Engineer: The target is a Roadblock/LAMTOR2 domain-containing protein from Thermoleophilia, and the binder is a nanobody, numbered sequentially rather than by an antibody scheme.

Target: MRPPASTPALALRDLSELTTDVRAAIVLGTDGSLLAAEPERGDLGERLRELTLAVLEGADAAGGEPPTEVEIATQAGAVYVVRGKGSALALVAGRFTLSSLMRYDLRRMLADLGEGSG

Starting binder: QVQLVESGGGLVQPGGSLRLSCAASGFDLDIFLMAWFRQAPGKEREGVSWLNIATGSTTYVDSVKDRFTISRHNANNTVYLQMNMLKPEDTAIYYCAAFVSRGSPRLLKLKAYWGQGTQVTVSS

Predicted structure:
């Protein structure tokens, strides 16, 4: 199968080719469903989805303006989440990733995926 | 100083129960989420359950749904993990985690803090 360049799976593969320190990445739809994961095999994508949804649910429940970007510093590196009008991208990266560039790249990728459709 | 201390681990037979406790101290900061993670021998650390501190909302990974319950005691900063119907594949070091907010409204910055872990062994 040859998916279009803007599909979730192709977007994640393009991201991993641009950045060597990405350990996992996902695309979530408007209902929180896992649209794509890198790596595709195993349950790492689903684990990242559950963390991402827990964080976003908490952010939405806290009141005030919901955030569009989340950064979680960990001992091994960081988790980055960028959220559009209903979809989200999340990835796990190592300690040496520049956080502002990573969030910028994720926002660009989210826009390329046709954010207007949700 | 921020500190998380787990307790309640031990050896239990399949089908048995354990309750883990996590005592949090030194947190004058806004705790966003409390969570339990586990790490089995030879595997990566994985999330198990999450508790939103503000709302009480809980989330579980599929493999533990209906068997594990995360909760918080109203009178103190202690989070629990009640583990029922334990299976050999639940054998792991269980870590308590706190995700502490440090960000502004548009960018939510969290920092994860970890306890030392408590061993749970499910063996016949």
């Amino acid at each position: 199968m040859r998916p279009p360049a803007s599909t979730p799976a192709l977007a994640l593969r393009d991201l991993s080719e641009l950045t060597t320190d990405v350990r996992a990445a996902i695309v979530l739809g408007t209902d929180g469903s896992l649209l794509a994961a890198e790596p595709e095999r195993g349950d790492l994508g689903e684990r990242l989805r559950e963390l991402t949804l827990a964080v976003l649910e908490g952010a939405d429940a806290a009141g005030g303006e919901p955030p569009t970007e989340v950064e979680i510093a960990t001992q091994a590196g960081a988790v980055y989440v960028v959220r559009g009008k209903g979809s989200a991208l999340a990835l796990v990266a190592g300690r040496f990733t520049l956080s502002s560039l990573m969030r910028y790249d994720l926002r660009r990728m989210l826009a390329d995926l046709g954010e207007g459709s949700g | 100083q921020v500190q998380l201390v787990e307790s309640g681990g031990g050896l239990v037979q399949p089908g048995g129960s354990l309750r883990l406790s996590c005592a949090a101290s030194g947190f004058d900061l806004d705790i966003f989420l409390m969570a339990w993670f586990r790490q089995a021998p030879g595997k990566e650390r994985e999330g198990v359950s999450w508790l939103n501190i503000a709302t009480g909302s809980t989330t579980y990974v599929d493999s533990v749904k209906d068997r594990f319950t995360i909760s918080r005691h109203n009178a103190n900063n202690t989070v629990y993990l009640q583990m029922n119907m334990l299976k050999p594949e639940d054998t792991a070091i269980y870590y308590c985690a706190a995700f502490v907010s440090r960000g502004s409204p548009r960018l939510l910055k969290l920092k994860a803090y970890w306890g030392q872990g408590t061993q749970v062994t499910v063996s016949s």

What is the site?

Analyst: It spans a helix and a neighbouring strand. Binder Phe32, Leu33 and Trp50 cover the target helix from Glu50 to Ala59, while CDR3 pairs backbone to backbone with target Thr68 through Ala73. Nothing here is assayed; structures and binding outcomes are all computed.

Engineer: Is T55H with L107N deleterious to binding?

Analyst: Yes, severely, by prediction. In CDR2, Thr55 rests on target Ala61, and in CDR3, Leu107 lies against target Glu69, Val70 and Arg103. The candidate has no reliable bound structure. Polar asparagine may lose the leucine's packing, but either swap could be responsible.

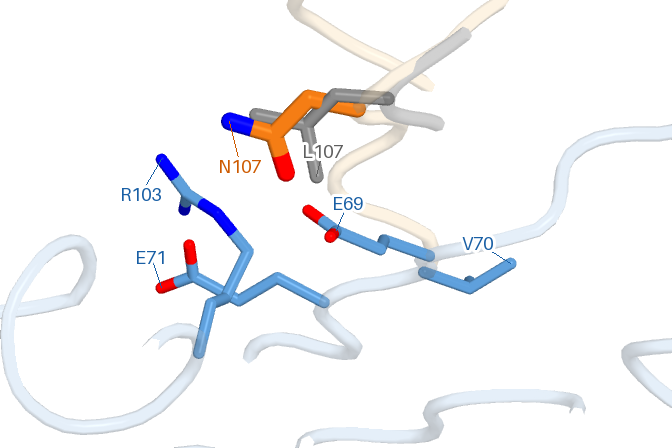
L107N is shown with the old side chain gray, the new one orange, and target Glu69, Val70, Glu71 and Arg103 blue. The close-ups each come from a single predicted structure, whose polar contacts are dashed; some don't hold up in repeat predictions, and the text doesn't count them.

Engineer: Up, down, or flat: binding after L107E and L108V?

Analyst: Sharply down in the model, with no dependable placement. Binder Leu108 normally meets target Pro67 and Val70. Valine shortens its reach, while glutamate at binder position 107 may repel target Glu69 and Glu71.

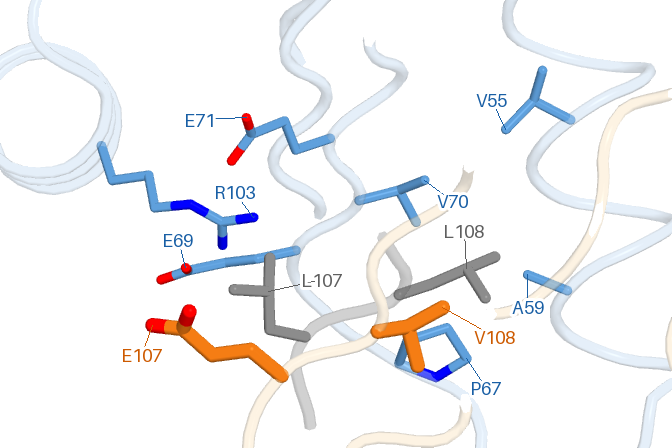
L107E and L108V appear with target Pro67, Glu69, Val70, Glu71 and Arg103.

Engineer: Weaker or stronger: the binder with L108M?

Analyst: Neither, as predicted, so the starting design remains our reference, the best so far. Methionine keeps leucine's packing and its backbone hydrogen bonds to target Glu69 and Glu71. It also reaches target Ala59, without evident benefit.

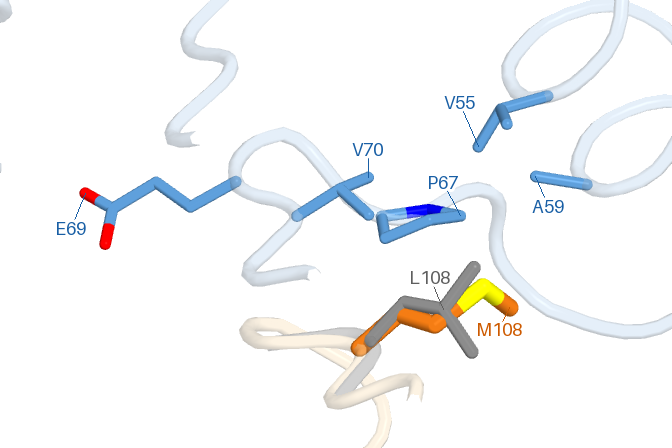
L108M is drawn with target Val55, Ala59, Pro67, Glu69 and Val70.

Engineer: Which better describes F99L with L110K: a stronger binder than the reference, or a weaker one?

Analyst: A much weaker one, computationally. In CDR3, Phe99 contacts target Ile72, and Leu110 sits against target Val55 and Ile72. The candidate cannot be placed with confidence. Burying lysine's charge there is plausibly costly, though losing the aromatic ring may contribute.

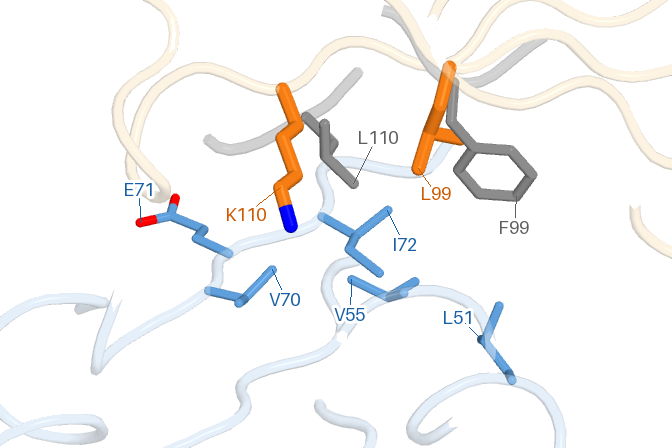
F99L and L110K are laid onto the earlier pose beside target Leu51, Val55, Val70 and Ile72.

Engineer: Rank N52I against the reference: which binds more strongly?

Analyst: The candidate is predicted stronger and becomes the reference. In CDR2, Asn52 only grazes target Gly58, whereas isoleucine settles against both Glu57 and Gly58. Glycine leaves the helix surface open, which probably suits a nonpolar side chain.

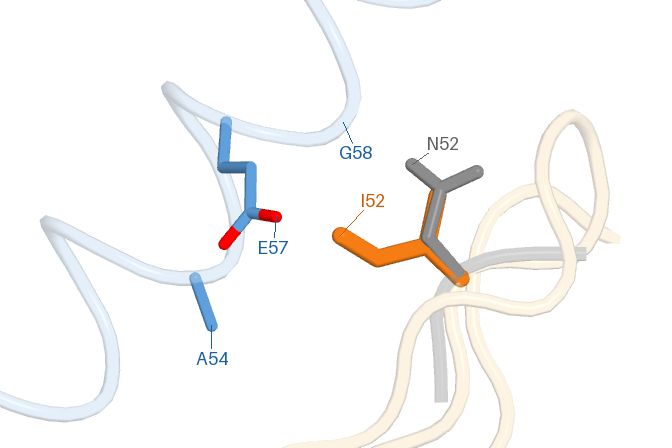
N52I is shown beside target Ala54, Glu57 and Gly58.

Engineer: What's the verdict on P105G?

Analyst: Very favourable: modelled binding improves greatly, and the swap is kept. This CDR3 proline merely brushes target Pro67, and glycine just skims Glu65 and Pro67. Next door, binder Arg106 gains a backbone hydrogen bond to target Glu69, a pairing also seen in the starting design. Glycine's flexibility may help the loop align with the strand.

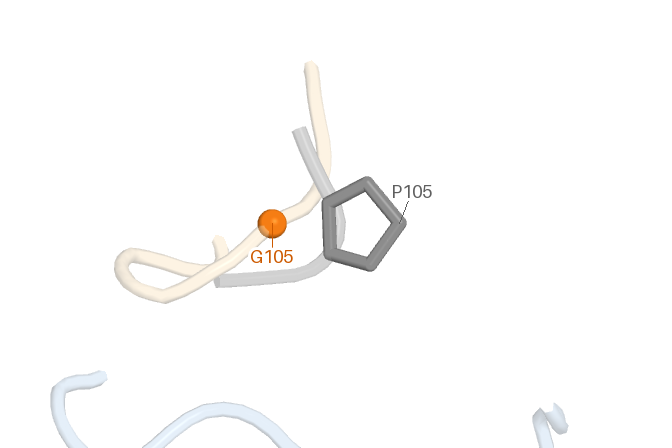
P105G is shown with no target residue near enough to draw.

Engineer: Is S57R deleterious to binding?

Analyst: No, it is predicted neutral, and serine stays. Ser57 in CDR2 hydrogen-bonds to target Glu57. Arginine lies along that glutamate and forms a salt bridge, but binder Ile52 loses its contact with target Gly58, perhaps cancelling the gain.

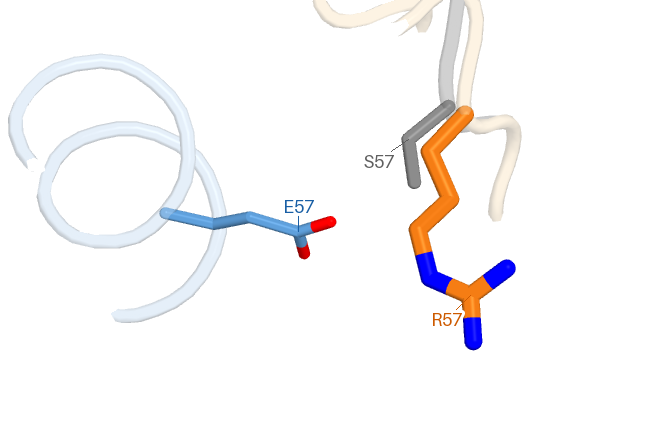
S57R appears with target Glu57.

Engineer: Is binding up, down, or flat after L33V?

Analyst: Far down, by prediction. Leu33 in CDR1 rests on target Ala54, while valine makes no lasting contact, and binder Phe32 loses target Val55 too. Leucine's extra length seems necessary to seat CDR1 on the helix.

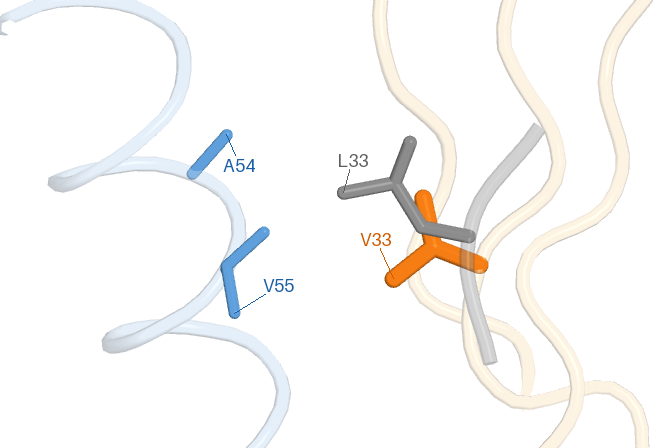
L33V is drawn beside target Ala54 and Val55.

Engineer: Weaker or stronger with R106L and L110K?

Analyst: Much weaker in the model, with no trustworthy pose. In the reference, binder Arg106 bonds to the backbone of target Thr68 and Glu69, and binder Leu110 nestles against target Val70 and Ile72. Lysine in that nonpolar spot is again suspect, although it is not isolated.

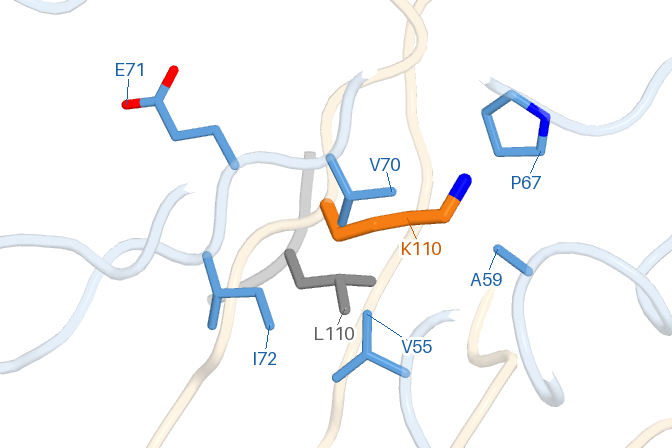
L110K is shown among target Val55, Val70, Glu71 and Ile72.

Engineer: Does I52R with L108M make a stronger binder than the reference, or a weaker one?

Analyst: Neither; expected binding is equivalent, so both swaps are left behind. Arginine retains isoleucine's contacts and adds a salt bridge to target Glu57, but binder Ser57 loses its hydrogen bond there, suggesting competition for one partner. Methionine again adds target Ala59.

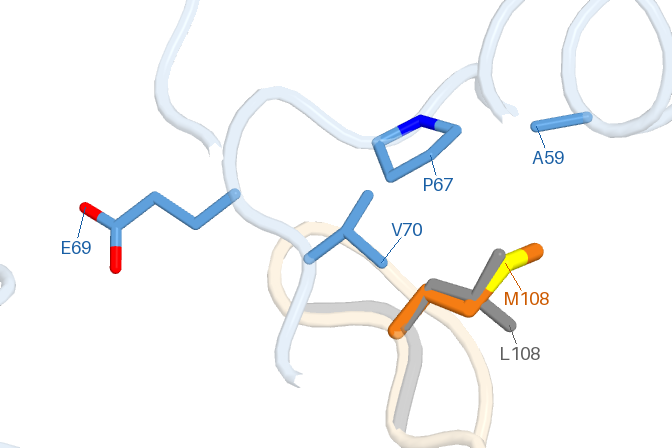
L108M appears with target Ala59, Pro67, Glu69 and Val70.

Engineer: Rank L108V alone against the reference.

Analyst: The reference is predicted to bind more strongly. Valine keeps the backbone bonds and still touches target Pro67 and Val70, so the contacts don't explain the loss. Its shorter side chain may fill the space less well.

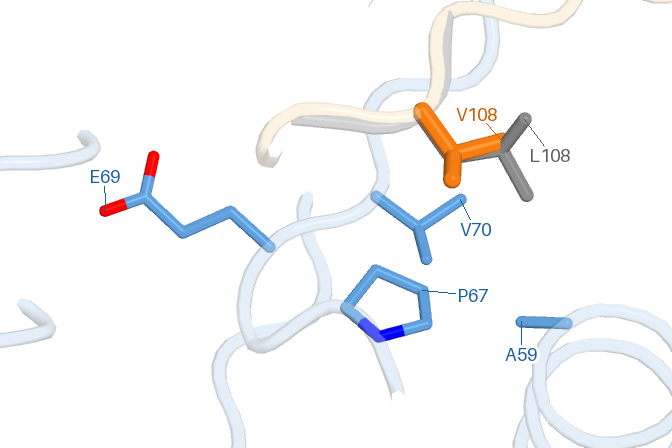
L108V is drawn with target Ala59, Pro67, Glu69 and Val70.

Engineer: What's the verdict on L110F?

Analyst: Unfavourable, with far weaker computed binding. Binder Leu110 fits against target Val70 and Ile72 while its backbone bonds to Glu71 and Ala73. With phenylalanine, no convincing complex emerges. The ring is probably too bulky to let the strands pair, so being nonpolar seems insufficient here.

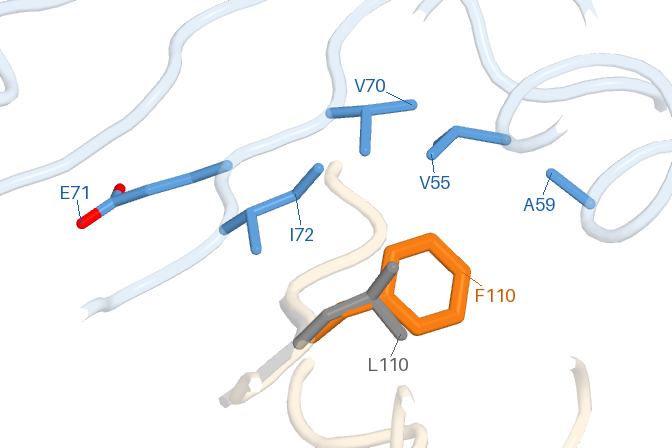
L110F is shown among target Val55, Ala59, Val70, Glu71 and Ile72.

Engineer: Is L108I with K111R deleterious?

Analyst: No, the pair is modelled as neutral, and the reference stands. Isoleucine keeps target Val70 and the backbone bonds, trading Pro67 for Ala59. Further along CDR3, arginine leans on target Ala73 as lysine does. Binder Arg106 loses its backbone bonds to target Thr68 and Glu69, without apparent net cost.

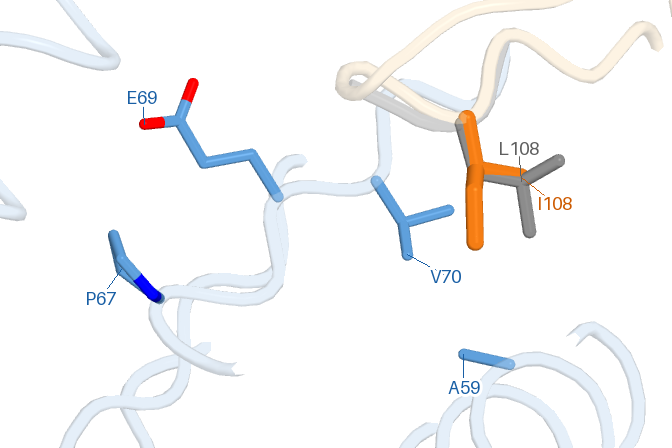
L108I appears beside target Ala59, Pro67, Glu69 and Val70.

Engineer: Up, down, or flat after A54K and S101I?

Analyst: Up, by prediction, and both carry forward. In CDR2, Ala54 touches target Ala61; lysine instead lies against target Ala62 and hydrogen-bonds to its backbone. A positive charge may suit the exposed carbonyls at that helix end. CDR3 position 101 has no persistent target contact before or after, but could affect the loop's shape, so neither swap gets sole credit.

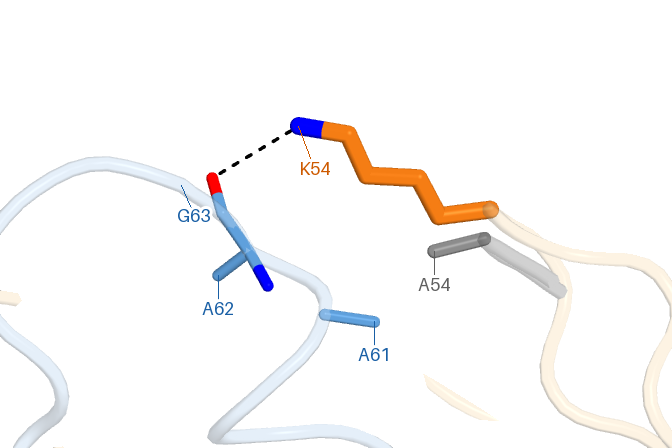
A54K is drawn with target Ala61, Ala62 and Gly63.

Engineer: Weaker or stronger: the binder with F99Y and L110K?

Analyst: Far weaker, as computed, and its placement is uncertain. In the reference, binder Phe99 meets target Leu51, Val55 and Ile72, while binder Leu110 meets Val70 and Ile72. Both swaps bring polar groups to this greasy patch. Every candidate with L110K fares badly, implicating lysine without clearing its partners.

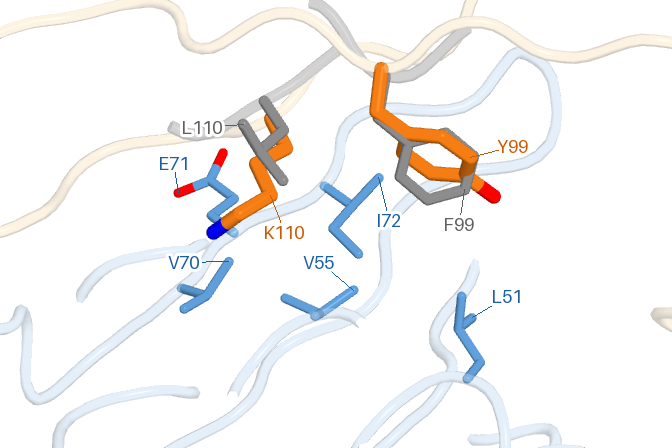
F99Y and L110K are laid onto the earlier pose near target Leu51, Val55, Val70 and Ile72.

Engineer: Which describes R106M with L108Y: a stronger binder or a weaker one?

Analyst: A much weaker one, the model predicts. Both positions keep their backbone bonds, methionine adds packing against target Thr68, and tyrosine reaches target Ala59 and Ala62 besides Pro67 and Val70. Yet binder Leu33 loses target Ala54. The large ring might lever the binder off the helix, or removing arginine's charge near an acidic stretch might hurt.

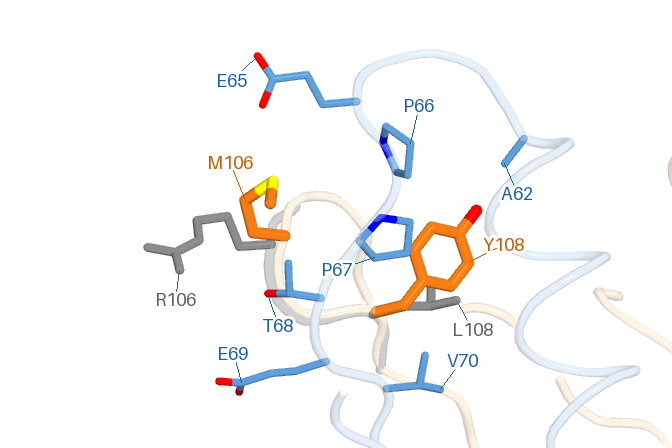
R106M and L108Y appear with target Ala62, Glu65, Pro67, Thr68, Glu69 and Val70.

Engineer: Rank L107Y with A112L against the reference.

Analyst: The candidate is predicted stronger and takes over as reference. Tyrosine retains leucine's contacts with target Glu69 and Arg103, exchanges Val70 for Glu71, and hydrogen-bonds to Glu71 and Ser99. A ring with a hydroxyl seems suited to these polar surroundings. Leu112 in CDR3 keeps alanine's backbone bond to target Ala73 and adds packing against Thr74. Either swap, or both, may supply the gain.

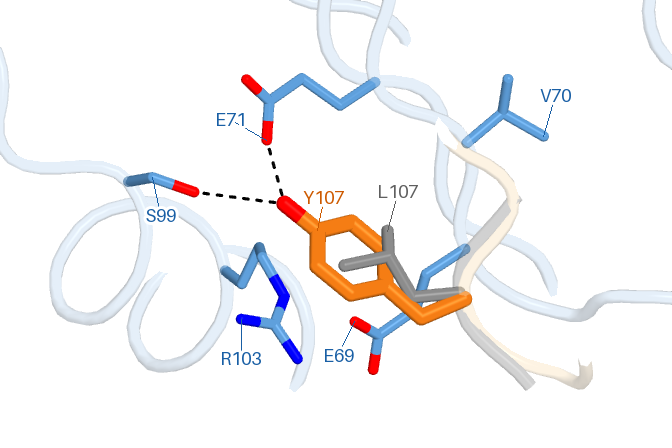
L107Y is shown with target Glu69, Val70, Glu71, Ser99 and Arg103.

Engineer: What's the verdict on K111A?

Analyst: Neutral. Predicted binding is about the same, and lysine stays. Binder Lys111 rests on target Ala73, which alanine hardly reaches, so that side-chain contact probably contributes little.

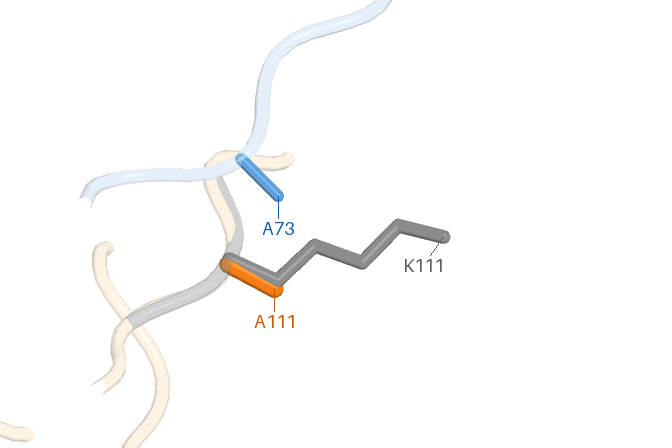
K111A is drawn beside target Ala73.

Engineer: Which design is best overall?

Analyst: The one carrying N52I, A54K, S101I, P105G, L107Y and A112L. It is predicted to bind far better than the start, with a confidently modelled interface.

Final binder: QVQLVESGGGLVQPGGSLRLSCAASGFDLDIFLMAWFRQAPGKEREGVSWLIIKTGSTTYVDSVKDRFTISRHNANNTVYLQMNMLKPEDTAIYYCAAFVIRGSGRYLKLKLYWGQGTQVTVSS

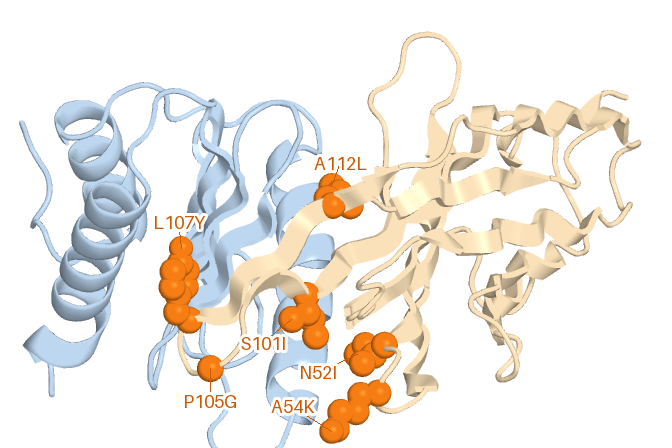
The whole final complex shows the target in pale blue, the binder in pale orange, and side chains that differ from the start as orange spheres.

Engineer: What does this target want from a binder?

Analyst: The predictions favour a CDR3 whose backbone pairs with the target strand through binder positions 106, 108, 110 and 112, preceded by flexible glycine at 105. They favour leucine at 110 and a medium nonpolar side chain at 108, where methionine also serves, as does isoleucine alongside K111R. Binder Phe99 covers the adjoining nonpolar patch. Tyr107 and Leu112 are favoured as a pair, while position 111 is tolerant.

Against the helix, the favoured binder keeps Phe32, Leu33 and Trp50 and adds Ile52. Lys54 with Ile101 is also favoured, though in the final model that lysine simply rests on target Ala61, leaving its hydrogen bond in doubt.

The predictions discourage valine at binder positions 33 and 108 and phenylalanine at 110. Paired swaps also cast suspicion on lysine at 110, tyrosine at 108, and asparagine or glutamate at 107. New salt bridges to target Glu57 bring no predicted gain, so an added contact is best weighed against what it displaces.